The surface this binder covers on FAD:protein FMN transferase, from the PVC group of bacteria, is an arginine-rich helical stretch plus some neighbouring loops. The binder is a 92-residue miniprotein. Every structure and binding effect here comes from prediction, with nothing measured.

Target: MSYLYHTCLLLSTLSGNQQCTESEILHRYEFQEVHMGVQWRIVLYATDKPIANNASQIAFRRVKELNKVLSDYDPNSELNQLCQLSGPGKPVKVSPDLFQVLKRSQALSRETAGAFDVTISPVVRLWRRARRRKELPDSERLQAARDLVGYELMRLSEQNQTVELLKPGMRLDLGGIAKGYAADVAIRVLQEQGIDRVMIDASGDLSLGAPPPGSCGWKIGISSTDAPDAKIDRYLMLRDCAVATSGDAFQHVVINGTRYSHIVNPHTGLGLNDHSRVTVIAPDGITADSLASAISVLGPEKGIALLSQKPGTACLILRHEQDQLKSYESPCFSCFEASQTAP

Starting binder: MVKIKILFEKKTKDGSVSIKYQEDTDENADVHELIFFDRKYKGKSYWADLFYFRNYYFVDDDDNIYQFETKKDAFKKFLKVIKKLLKISDND

Each candidate makes one or more swaps in the baseline, meaning the best binder so far, and is compared with it.

The first candidate is Lys40Ile+Asp61Asn. Lys40, on strand 3, has no steady target contact, while Asp61, on strand 5, makes a backbone hydrogen bond to the target's Arg141. Set against the baseline, its predicted binding is inferior. No reliable pose emerges, and this pair alone cannot tell us which swap is responsible.

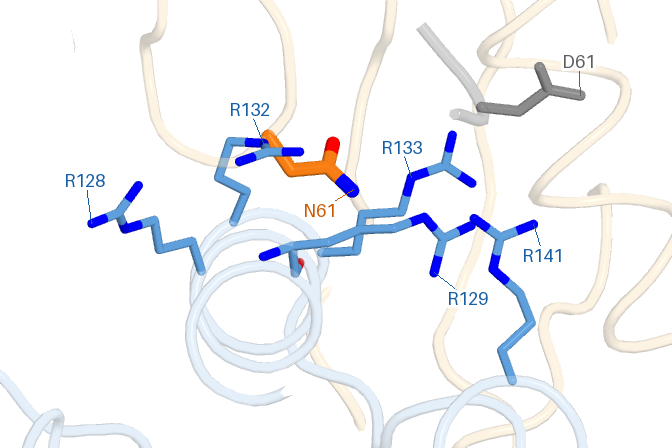
Asp61Asn laid onto the earlier pose, with the old side chain gray, the new one orange, and target Arg128, Arg129, Arg132, Arg133 and Arg141 blue. In every panel, a dashed line is a polar contact in that particular model; the text counts only contacts that most of the models share.

Next comes Asp61Asn alone, changing that same partner of target Arg141. Binding-wise, it is predicted to be improved, and it becomes the baseline. Asn61 keeps the backbone bond and adds another hydrogen bond to Arg141, while binder Ser45 and Ala48 gain backbone bonds to target Arg141 and Arg133, respectively. The neutral amide may suit the local geometry better. This also implicates Lys40Ile in the previous loss, for reasons the contacts don't reveal.

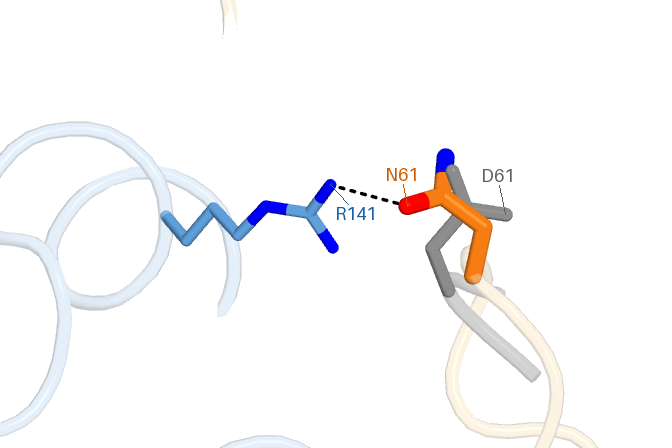
Asp61Asn beside target Arg141.

Asp24Leu+Tyr57Leu replaces a strand 2 aspartate that forms a salt bridge with target Lys134, and a strand 5 tyrosine resting on target Tyr73. The predicted outcome is a large loss of affinity, with no dependable pose. Leucine supplies neither a charge nor a ring, so either swap could be costly.

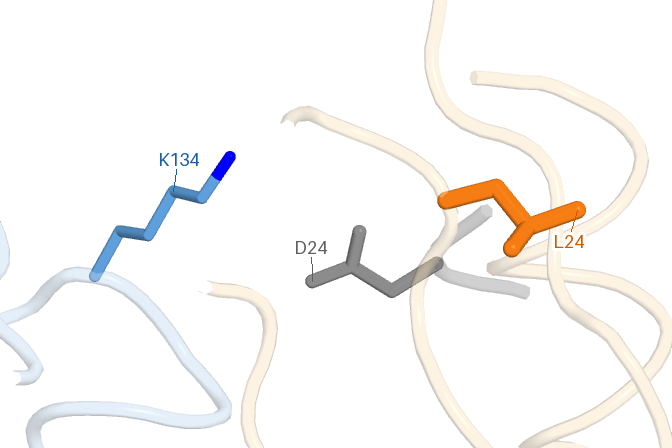
Asp24Leu beside target Lys134.

Gln67Leu alters a strand 6 residue that only grazes target Tyr73 and Pro75. The computed verdict is a badly impaired binder that cannot be placed with confidence. Slight as its contact is, this position may need a polar side chain.

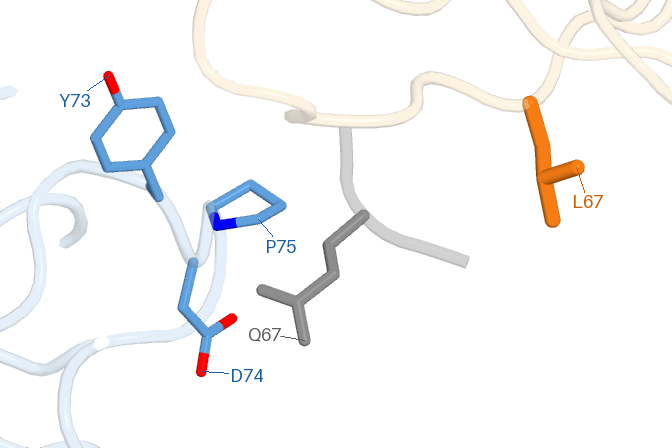
Gln67Leu laid onto the earlier pose, near target Tyr73, Asp74 and Pro75.

Val31Ile enlarges a loop residue lying against target Arg132. According to the prediction, it makes the binder far worse at holding the target. There is no trustworthy pose to inspect, but the spot may lack room for an extra carbon.

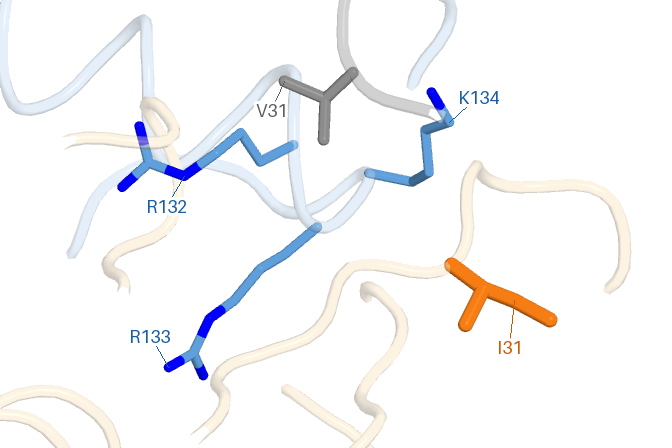
Val31Ile laid onto the earlier pose, near target Arg132, Arg133 and Lys134.

In Trp47Tyr+Ile65Leu, the original strand 4 tryptophan contacts target Arg129 and Arg141, and the strand 6 isoleucine contacts target Tyr73 and Arg125. The modelled hold on the target is much weaker, and no clear pose results. Tryptophan offers arginines a broad aromatic face, so shrinking it is a plausible cause, though the two swaps aren't separated.

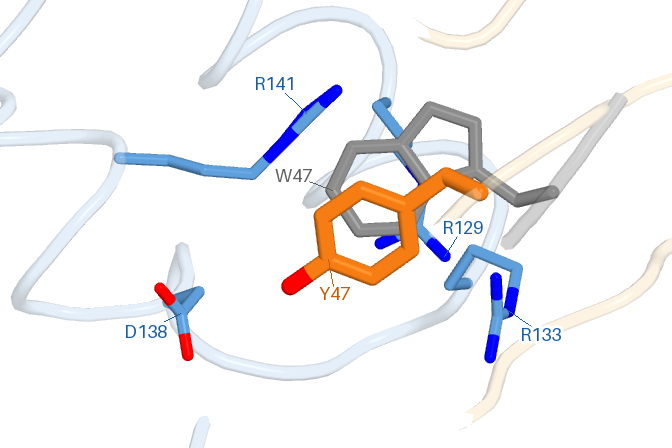
Trp47Tyr among target Arg129, Arg133, Asp138 and Arg141.

Arg54Leu changes a loop residue that sits against target Gly37 and hydrogen-bonds to its backbone. Compared with the baseline, predicted binding is far inferior, with no convincing placement. Leucine's side chain cannot donate a hydrogen bond and has less reach, either of which might matter.

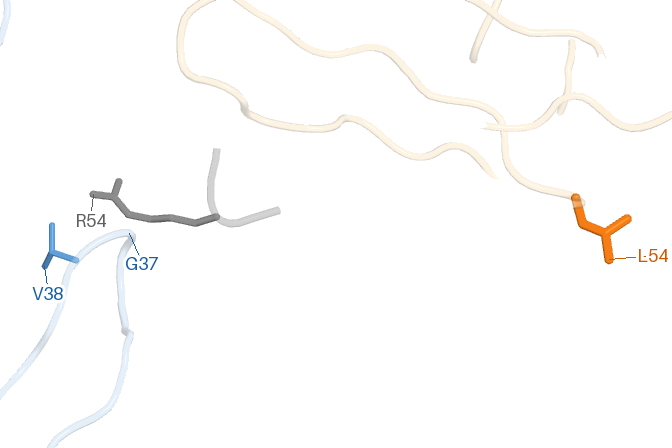
Arg54Leu laid onto the earlier pose, near target Gly37 and Val38.

Asp30Trp+Gln67Asn involves a loop aspartate paired with target Arg131 and the glutamine that brushes target Tyr73 and Pro75. Binding is predicted to be severely impaired, and the pose is uncertain. The missing charge, the bulky ring or the shorter amide could each contribute.

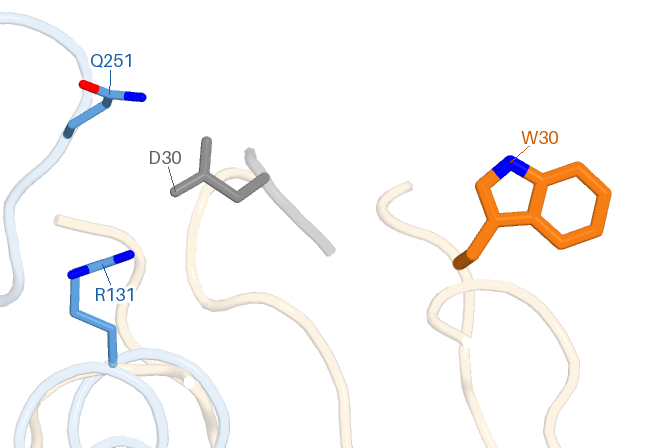
Asp30Trp laid onto the earlier pose, near target Arg131 and Gln251.

Phe36Tyr adds a hydroxyl to a strand 3 ring lying against target Arg133. The prediction is a large gain of affinity, so this becomes the baseline. Tyr36 stays on that arginine, but the pose shifts. Binder Asn55, Tyr56 and Phe58 now meet target Val34, Gly37 and Tyr73, respectively. Meanwhile, binder Trp47 leaves target Arg141, and binder Ala48 and Arg54 lose their hydrogen bonds to the target. The more polar ring may favor a better overall seating, since no new bond from the hydroxyl explains the gain.

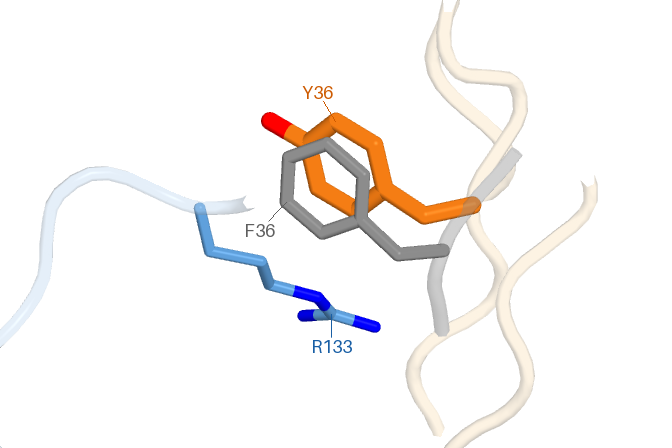
Phe36Tyr beside target Arg133.

Phe58Tyr+Gln67Arg changes two neighbours of target Tyr73: Phe58 leans on it from strand 5, and Gln67 just reaches it. The computed verdict is an improved binder, and both swaps carry forward. Tyr58 keeps the ring contact, while Arg67 lies against target Asp74 and Pro75 and forms a salt bridge with the aspartate. Elsewhere, binder Phe53 reaches target Tyr73 and binder Ser45 and Asp62 gain contacts with target Arg141, though the recent Asn55 and Tyr56 contacts go. The new charge pair is an appealing explanation, but neither swap is tested alone.

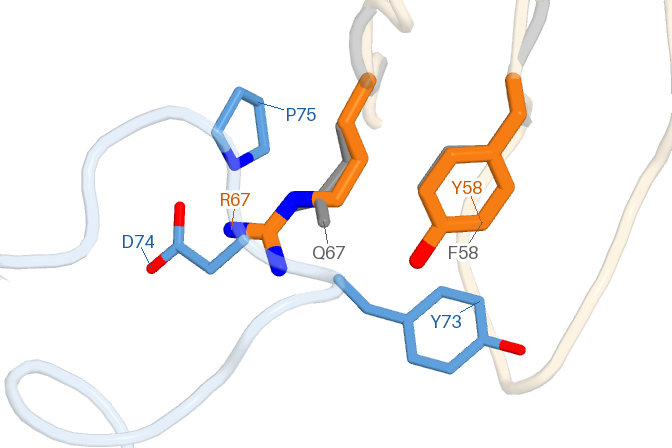
Phe58Tyr+Gln67Arg near target Tyr73, Asp74 and Pro75, with the old binder laid onto the new pose.

Val31Glu+Phe37Gln replaces the valine against target Arg132 and a strand 3 residue with a backbone hydrogen bond to target Arg133. The pair is predicted to make the binder much worse at holding the target, leaving no reliable pose. An acid near arginine sounds attractive, but position 31 may need valine's compact shape, and losing Phe37 could unsettle the binder's fold.

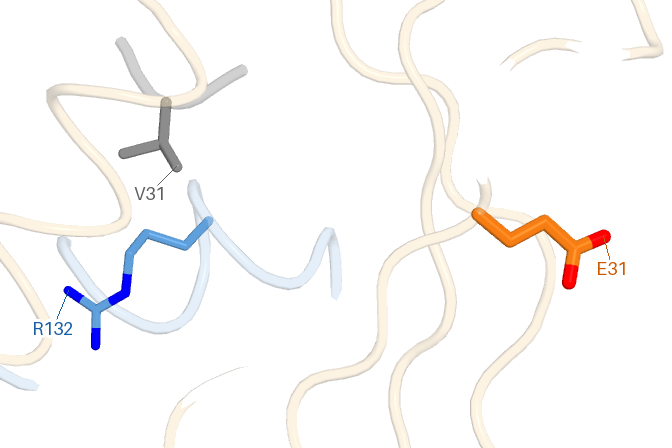
Val31Glu laid onto the earlier pose, near target Arg132.

Tyr52Phe removes a hydroxyl from a strand 4 residue with no consistent target contact. The binder's expected hold is essentially unchanged, and the baseline keeps Tyr52. Phe52 doesn't engage the target either, which probably explains the tie.

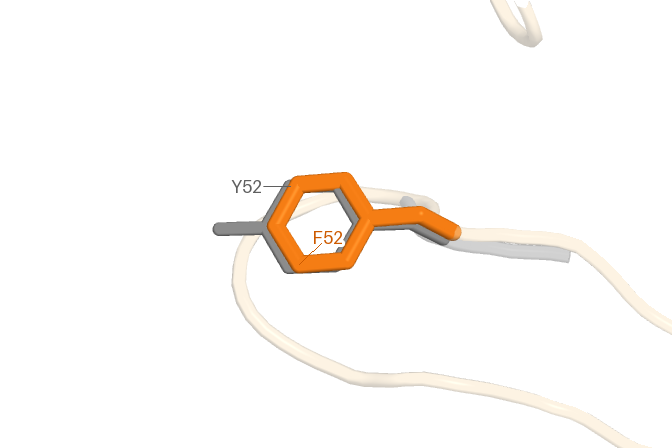
Tyr52Phe, with no target residue close enough to draw.

Gln22Asn shortens a strand 2 side chain that hydrogen-bonds to the backbone of target Arg132. Against the baseline, its computed binding is far inferior. Asn22 only skims that arginine, and two other links disappear: binder Asp24's salt bridge to target Lys134 and a hydrogen bond from binder Ser45 to target Arg141. The amide apparently needs glutamine's reach.

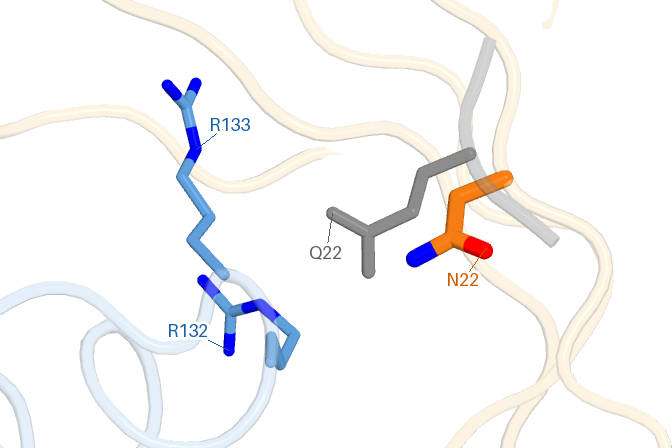
Gln22Asn near target Arg132 and Arg133.

Asp60Met replaces a strand 5 acid that forms salt bridges with target Arg125 and Arg132. Binding-wise, the prediction is about the same, so the baseline stands. Met60 gives up the bridges and settles against target Tyr73, and that nonpolar contact may offset the lost charge.

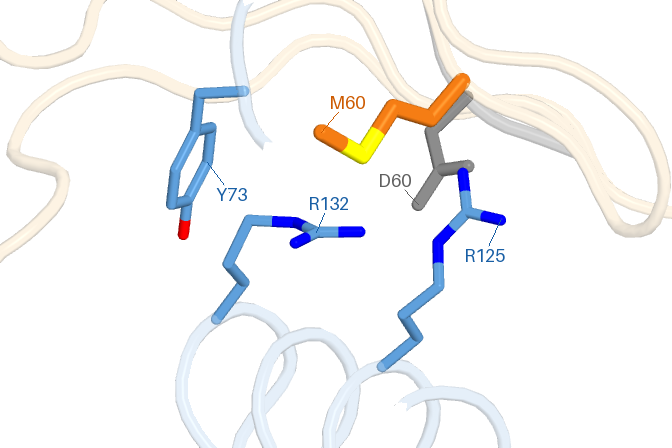
Asp60Met among target Tyr73, Arg125 and Arg132.

Asp60Glu+Ile65Leu lengthens that same bridging acid and reshapes a residue now only lightly touching target Pro75 and Arg125. The predicted outcome is a gain of affinity, and both swaps join the baseline. Glu60 retains the salt bridges, while Leu65 rests on target Tyr73. The pair may succeed by combining charge pairing with nonpolar contact. Ile65Leu also appeared in a losing pair on an earlier baseline, so one poor combination needn't rule out a swap.

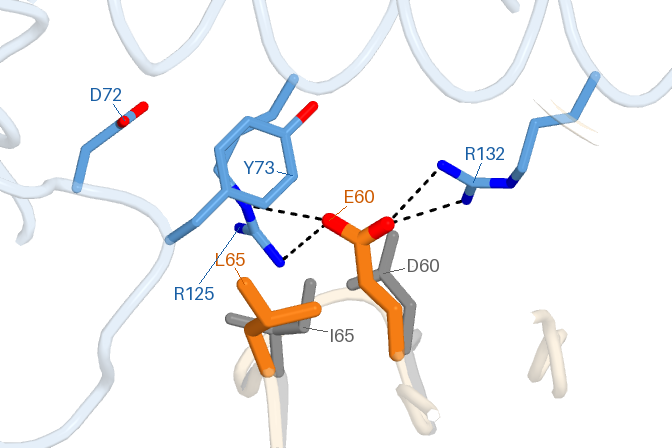
Asp60Glu+Ile65Leu among target Asp72, Tyr73, Arg125 and Arg132.

Phe51Leu+Asn61Trp changes a strand 4 ring lying on target Arg132 and an asparagine whose backbone hydrogen bond now goes to target Arg125. The modelled verdict is a greatly impaired binder. Leu51 still meets its arginine, but Trp61 has no steady partner. Binder Glu60 loses its bridge to target Arg125, and binder Ser45 and Asp62 lose contacts with target Arg141. That pattern suggests disruption by the bulky tryptophan, although Phe51Leu may contribute.

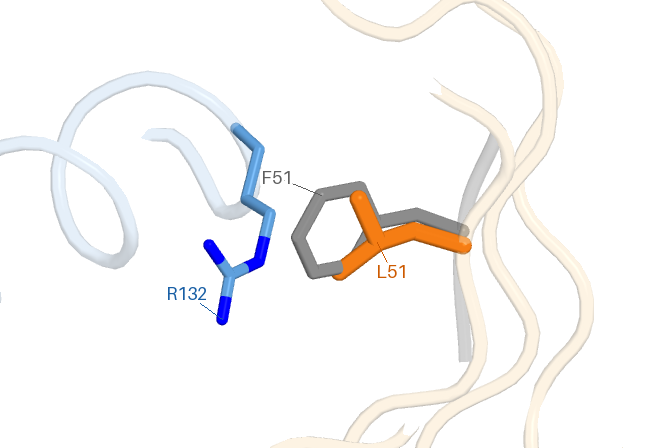
Phe51Leu beside target Arg132.

The best design overall is Phe36Tyr+Phe58Tyr+Asp60Glu+Asp61Asn+Ile65Leu+Gln67Arg. It is predicted to bind far better than the start, with a confidently modelled interface.

Final binder: MVKIKILFEKKTKDGSVSIKYQEDTDENADVHELIYFDRKYKGKSYWADLFYFRNYYYVENDDNLYRFETKKDAFKKFLKVIKKLLKISDND

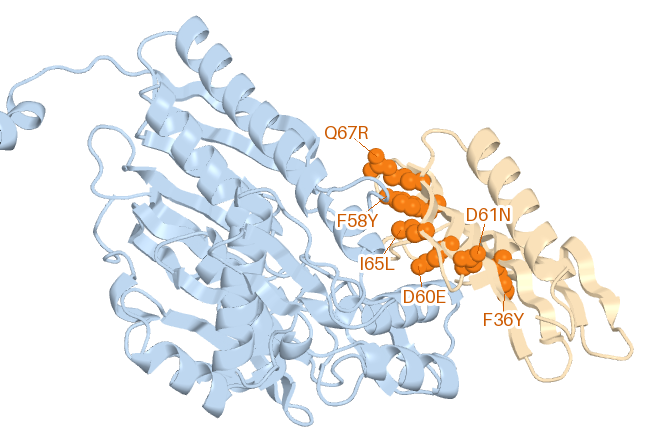
The whole final complex, with the target pale blue, the binder pale orange, and side chains that differ from the start as orange spheres.

For this target, the predictions favor a binder that meets the basic stretch with both acids and aromatic rings. In the final model, binder Asp38, Asp49, Glu60 and Asp62 between them pair with target Arg125, Arg129, Arg132, Arg133 and Arg141, and binder Asp24 pairs with target Lys134. Binder Tyr36, Trp47 and Phe51 lie against the arginines. Single swaps give the clearest support to tyrosine at binder position 36, asparagine at 61, glutamine at 22, valine at 31 and arginine at 54.

Around target Tyr73, the favored design uses aromatic or nonpolar side chains, namely binder Phe53, Tyr58 and Leu65, with Arg67 reaching target Asp74, though the gains here come from paired swaps. The predictions argue against shortening binder Gln22, enlarging Val31, or putting an aliphatic side chain at 40, 54 or 67. More tentatively, they discourage removing the acids at 24 and 30, shrinking Trp47 or adding bulk at 61.